# Reading mutations in a nanobody against a SnoaL-like protein

The target is a SnoaL-like domain-containing protein from Actinomycetes, possibly just one domain of it.

Target sequence: MPRTPQAVFADHGNRLGTGNLDLISQNYTEDAVLITPEGVLRGRQGVKDGIGRLLADLPDADWQLTPQFAGNVLFLQWTATSATHQATDGVDTFVFRDGLISAQTVRYTLTPRTA

Its site combines helix residues (including Leu21, Asp22, Ala56 and Asp57), strand residues (His85 and Leu110 to Pro112) and loop residues such as Gly19, Pro59 and Thr84.

Starting nanobody: EVQLVESGGGVVQPGGSLRLSCAASGFTGRMLAGYWYRQAAGIERELIASIASSDITYYVDSVKGRFTISRDNSENTMYLQMNSLRAEDTGLYYCAAIILKNSRLESYWGQGTLVTVSS

Residues are numbered sequentially along each chain, not by an antibody scheme. All structures and outcomes here are computed, not measured. Each step mutates the template, meaning the best design so far, and is compared with it.

## Step 1: L32G + A33F

In the binder's CDR1, Leu32 rests on target Ala56, which Ala33 only grazes. What happens when they become glycine and phenylalanine?

Prediction: The modelled interface deteriorates, and the starting design remains the template. No reliable pose emerges. Lost leucine packing or crowding by the new ring could be responsible.

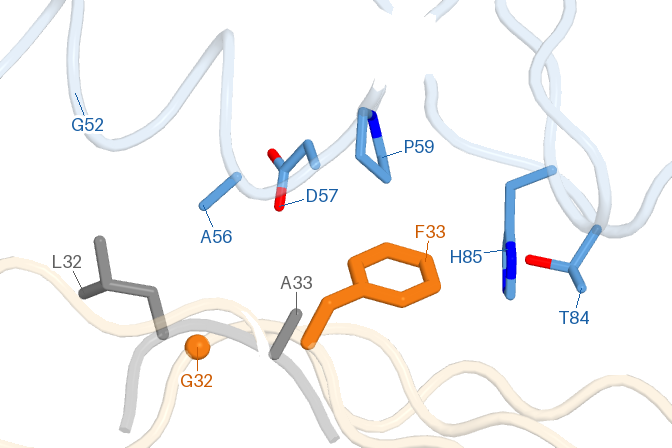
L32G + A33F near target Ala56, Asp57 and Pro59, with old side chains gray, new ones orange and target residues blue. Each close-up shows one of several predicted models, with close polar atoms joined by dashes; the discussion ignores those that don't recur across predictions.

## Step 2: A52S + R104H

Binder Ala52 in CDR2 touches target His85, and Arg104 in CDR3 touches target Asn20. How do serine and histidine compare?

Prediction: Predicted affinity rises sharply, and both mutations enter the template. Ser52 contacts target Asp57 as well as His85, while His104 stays against target Asn20. A small hydroxyl may suit those polar neighbours, though this step cannot separate the two mutations.

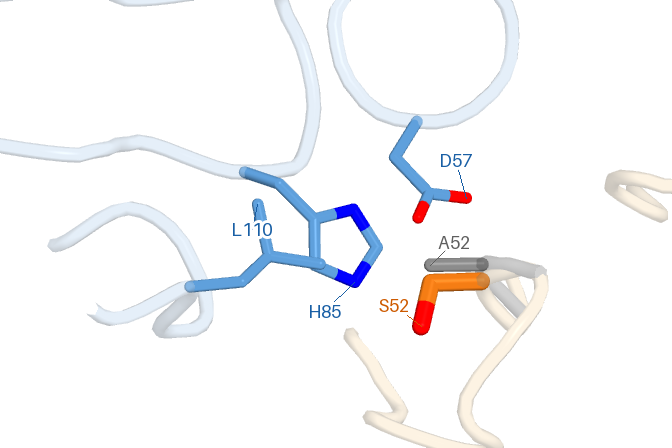
A52S beside target Asp57, His85 and Leu110.

## Step 3: S50T + I56L

Binder Ser50 lies against target Thr84. Ile56, also in CDR2, packs against target His85, Leu110 and Thr111, with a backbone hydrogen bond to His85. What do threonine and leucine do here?

Prediction: The pair is expected to reduce affinity greatly and is dropped. The variant has no dependable pose. Both mutations alter branching, which may spoil a close fit.

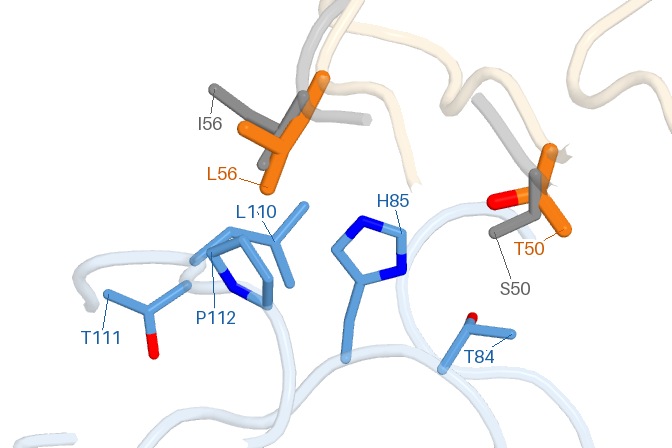
S50T + I56L with target Thr84, His85, Leu110 and Thr111.

## Step 4: Y58F + L100V

Tyr58 in CDR2 covers target Thr84 and Pro112, and Leu100 in CDR3 meets target Leu21. What follows from removing the hydroxyl and shortening the leucine?

Prediction: Predicted affinity falls steeply, so the template stands. The binder cannot be placed with confidence, leaving it unclear which mutation does the harm.

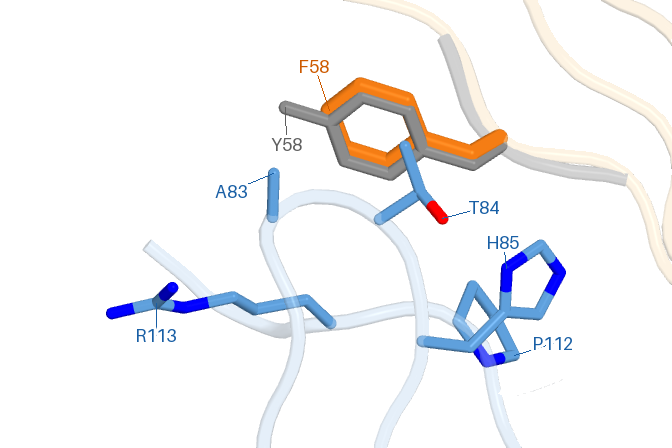
Y58F, overlaid on the template's pose, near target Thr84, Pro112 and Arg113.

## Step 5: S107K

Ser107 in CDR3 makes no lasting contact with the target. Does a lysine there matter?

Prediction: The mutation is predicted to improve binding and joins the template. Lys107 has no steady contact either. Elsewhere, binder Tyr58 reaches target Arg113, His104 hydrogen-bonds to target Asn20, and Leu105 meets target Gly52. The effect may be indirect, perhaps through loop shape or overall charge.

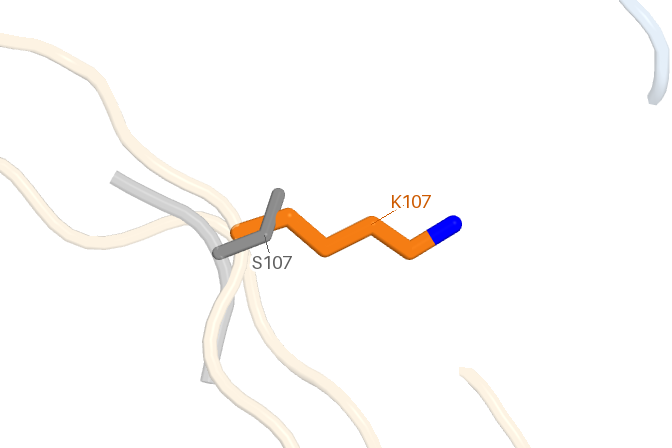
S107K, with no target residue near enough to draw.

## Step 6: S53E + Y58L

Ser53 in CDR2 hydrogen-bonds to target Asp57 through both backbone and side chain, while Tyr58 spans target Thr84, Pro112 and Arg113. How do glutamate and leucine fare?

Prediction: The modelled interface deteriorates badly, and neither is kept. No convincing pose is found. Glutamate may repel target Asp57, and leucine lacks the ring's broad surface.

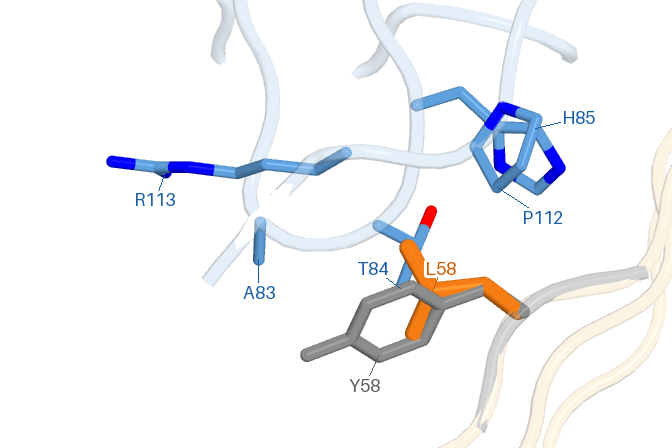
Y58L, superimposed on the template's pose, beside target Thr84, Pro112 and Arg113.

## Step 7: S52A

Binder Ser52 touches target Asp57 and His85. What if it returns to alanine while binder His104 stays?

Prediction: A large fall in predicted affinity follows, so serine remains. Ala52 keeps target His85 but loses Asp57, although binder Ile56 gains target Pro112. This isolates the serine hydroxyl as valuable, probably because it suits the nearby carboxylate.

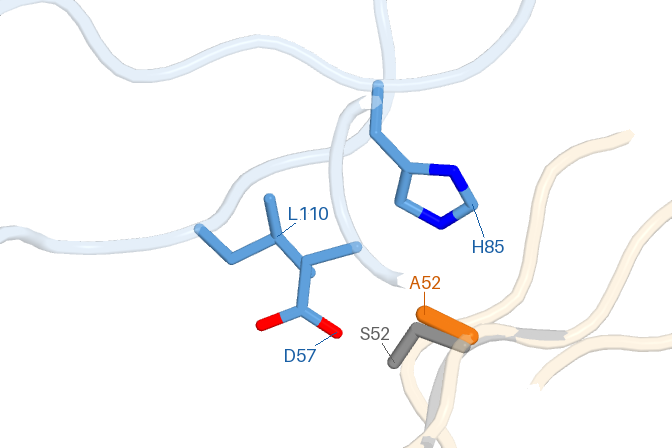
S52A next to target Asp57, His85 and Leu110.

## Step 8: Y58N + L100W

Binder Tyr58 lies across target Thr84, Pro112 and Arg113, and Leu100 contacts target Leu21. What comes of shrinking the first and enlarging the second?

Prediction: Together they are predicted to impair binding severely and are discarded. Asn58 hydrogen-bonds to the backbone of target Thr84 and keeps Pro112, but loses Arg113. Trp100 touches target Leu21 and Lys48. Among other shifts, binder Leu47 loses its packing and Ser50 its hydrogen bond with target Thr84. The new contacts apparently cannot offset a looser fit around that threonine.

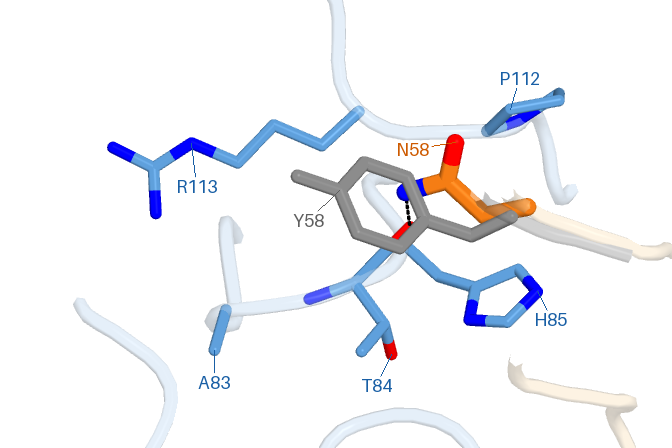
Y58N among target Thr84, His85, Pro112 and Arg113.

## Step 9: S52K

Binder Ser52 sits against target Asp57 and His85. How does a long, positively charged lysine do in its place?

Prediction: Lysine is expected to reduce affinity drastically, and the template keeps serine. The complex has no trustworthy pose. Despite the acidic neighbour, there is probably too little room for so long a side chain.

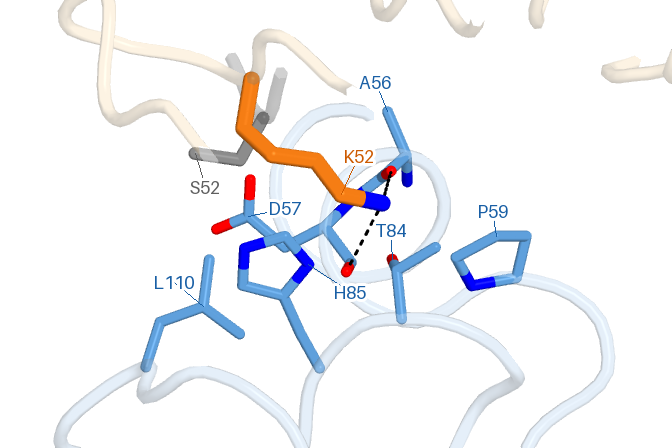
S52K with target Asp57, Pro59 and His85.

## Step 10: S50T + I56V

In this template, Ser50 touches and hydrogen-bonds to target Thr84, while Ile56 engages target His85, Leu110 and Thr111. What results from adding a methyl group to the first and removing one from the second?

Prediction: The modelled interface deteriorates markedly, leaving the template unchanged. Val56 retains the isoleucine's contacts, and Thr50 touches target Thr84 and His85 without the hydrogen bond. CDR3 gains some contacts, but binder Leu47, Tyr58 and Ile98 lose target Thr84, Arg113 and Pro59, respectively. S50T is shared with step 3 and may shift the binder, but changing Ile56 could also explain both results.

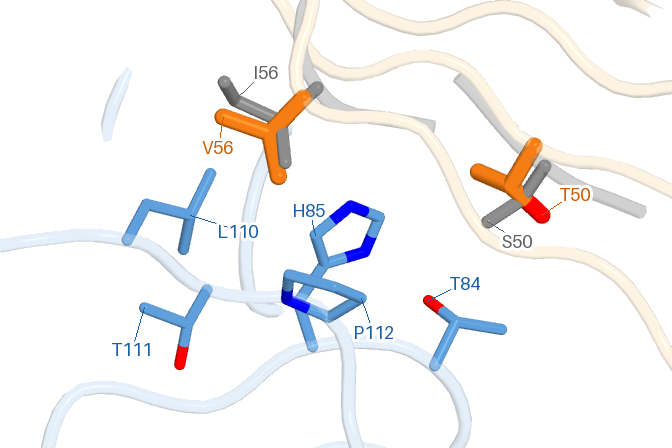
S50T + I56V against target Thr84, His85, Leu110 and Thr111.

## Step 11: S103D + L105E

In CDR3, Ser103 and Leu105 pair backbone to backbone with target Leu21 and Gly19. Ser103 also hydrogen-bonds to target Asp22, and Leu105 rests on target Gly52 and Leu55. What is the effect of making both acidic?

Prediction: Predicted affinity falls heavily, and the pair is set aside. No pose is well supported. Aspartate may repel target Asp22, while glutamate would put charge on a nonpolar patch.

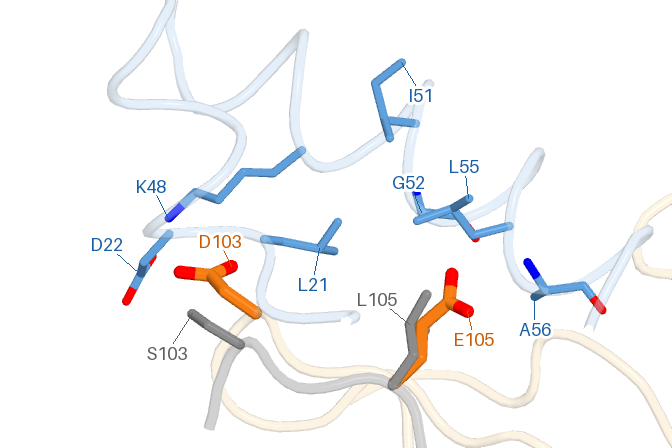
S103D + L105E, laid onto the template's pose, near target Leu21, Asp22, Gly52 and Leu55.

## Step 12: L100V + S103G

Binder Leu100 packs against target Leu21, while Ser103 hydrogen-bonds to target Asp22 and the Leu21 backbone. What happens when both are made smaller?

Prediction: The pair is expected to enhance affinity and is carried forward. Val100 still touches target Leu21, and Gly103 keeps the backbone bond while giving up target Asp22. Binder Leu105 gains target Leu21 and Ser53 gains target Arg53, though Ser50 loses its hydrogen bond. Smaller residues may let CDR3 settle more closely. Valine's acceptance here casts suspicion on Y58F in step 4, without proving it responsible.

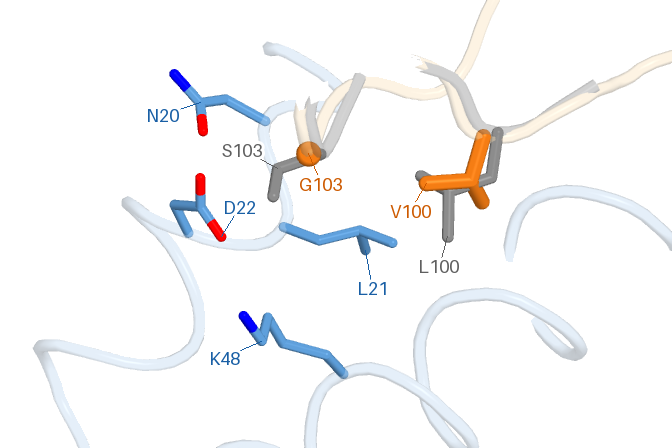
L100V + S103G beside target Asn20, Leu21 and Asp22.

## Step 13: S54R + I56D

Ser54 in CDR2 only brushes target Asp57 and Leu110, whereas Ile56 sits on target His85, Leu110 and Thr111. How does introducing opposite charges turn out?

Prediction: The modelled interface deteriorates greatly, so the template holds. Arg54 forms salt bridges with target Glu38 and Asp57, but Asp56 retains only target Leu110, and binder Ser52 loses target Asp57 and His85. The lost packing and backbone bond at position 56 plausibly outweigh the salt bridges.

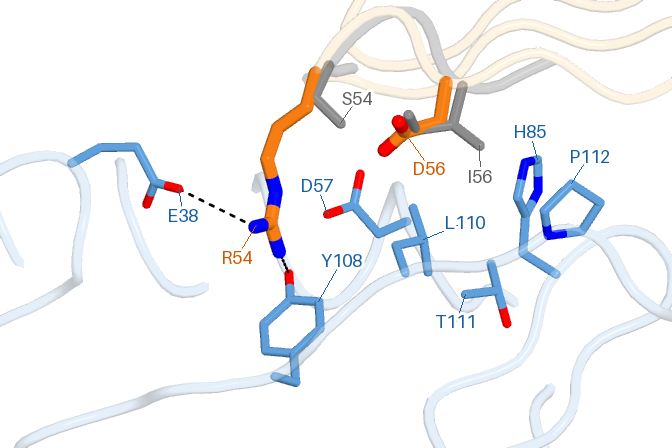
S54R + I56D with target Glu38, Asp57, His85 and Leu110.

## Step 14: R30N + S50G

Arg30 in CDR1 skims target Arg53, and binder Ser50 contacts target Thr84. What do asparagine and glycine bring?

Prediction: Predicted affinity stays about level, and the template is retained. Asn30 has no steady contact, and Gly50 scarcely reaches target Thr84 and His85. Binder Tyr35 and Leu47 pick up target Thr84 and Ala83, respectively, perhaps compensating for the missing serine.

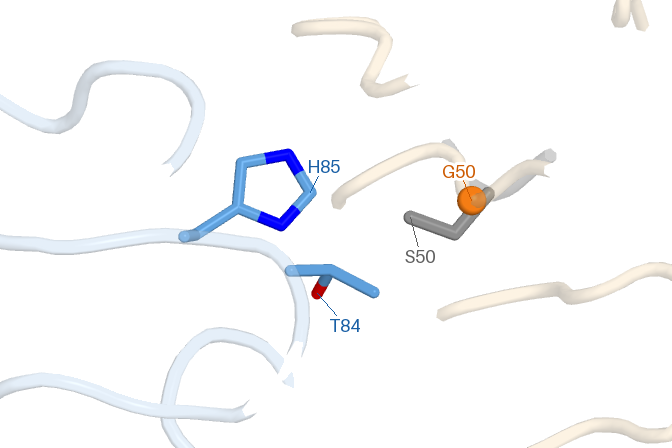
S50G near target Thr84 and His85.

## Step 15: Y58L

Binder Tyr58 still covers target Thr84, Pro112 and Arg113. How does leucine perform with no accompanying mutation?

Prediction: On its own it is predicted to impair binding strongly, and tyrosine stays. No credible pose results. Hydrophobicity alone seems insufficient here, so the tyrosine's flat ring, reach or hydroxyl probably matters.

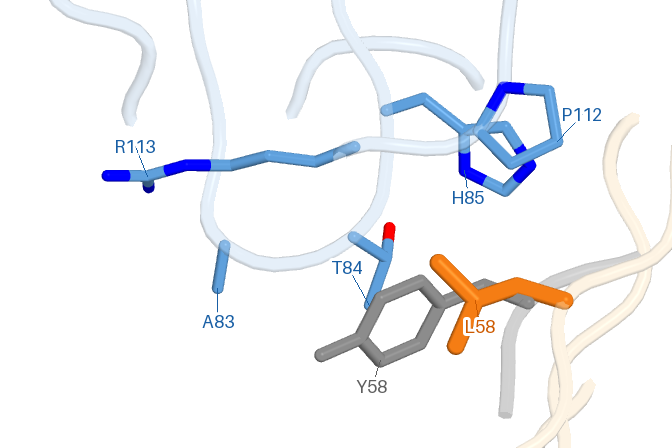
Y58L alongside target Thr84, Pro112 and Arg113.

## Step 16: I98L

Ile98 in CDR3 nestles against target Ala56 and Pro59. Does moving its branch point make a difference?

Prediction: Expected affinity is essentially unchanged, and the template keeps isoleucine. Leu98 touches the same residues, suggesting that this nonpolar patch accepts either shape. Binder Ser52 and Ser53 lose some contact with target Asp57, and Leu105 trades target Leu21 for Ala56. The contacts do not explain why this costs so little.

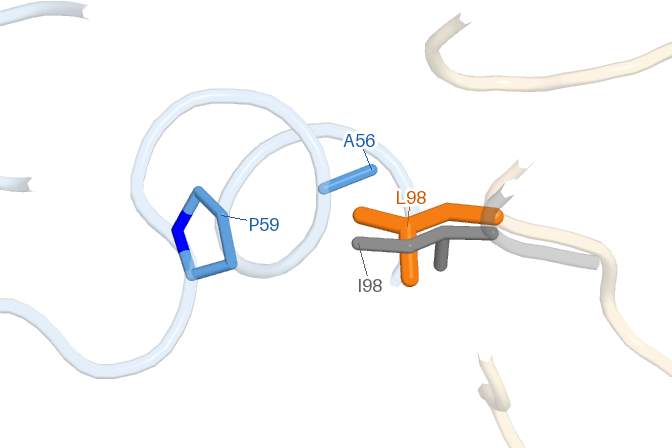
I98L against target Ala56 and Pro59.

## The resulting design

The best design overall comes from step 12 and carries A52S + L100V + S103G + R104H + S107K. Its predicted affinity is far above that of the start, and its interface is modelled with confidence.

Final sequence: EVQLVESGGGVVQPGGSLRLSCAASGFTGRMLAGYWYRQAAGIERELIASISSSDITYYVDSVKGRFTISRDNSENTMYLQMNSLRAEDTGLYYCAAIIVKNGHLEKYWGQGTLVTVSS

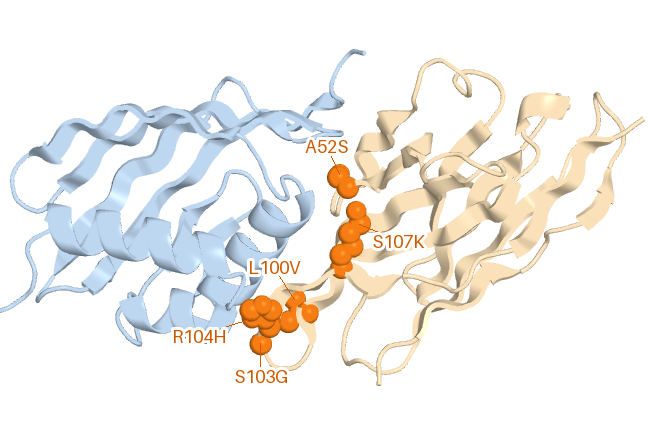
The whole final complex, with the target pale blue, the binder pale orange and side chains that differ from the start as orange spheres.

## What this target wants

In CDR2, the predictions most clearly favor Ser52, small and polar against target Asp57 and His85, and Tyr58, spread over target Thr84, Pro112 and Arg113. Paired mutations suggest also keeping Ser53 as a hydrogen-bond partner for target Asp57, and hydrophobic Ile56 on the target's strands.

In CDR3, they favor aliphatic side chains: isoleucine or leucine at 98 against target Ala56 and Pro59, with Val100 and Leu105 around target Leu21. The preferred loop also has backbone bonds from Gly103 and Leu105, His104 beside target Asn20, and Lys107, which seems to help indirectly.

They disfavor alanine or lysine at binder position 52 and leucine at 58. Less certainly, because the mutations come in pairs, they argue against other replacements of Tyr58, threonine at 50, and acidic residues at binder positions 53, 56, 103 and 105.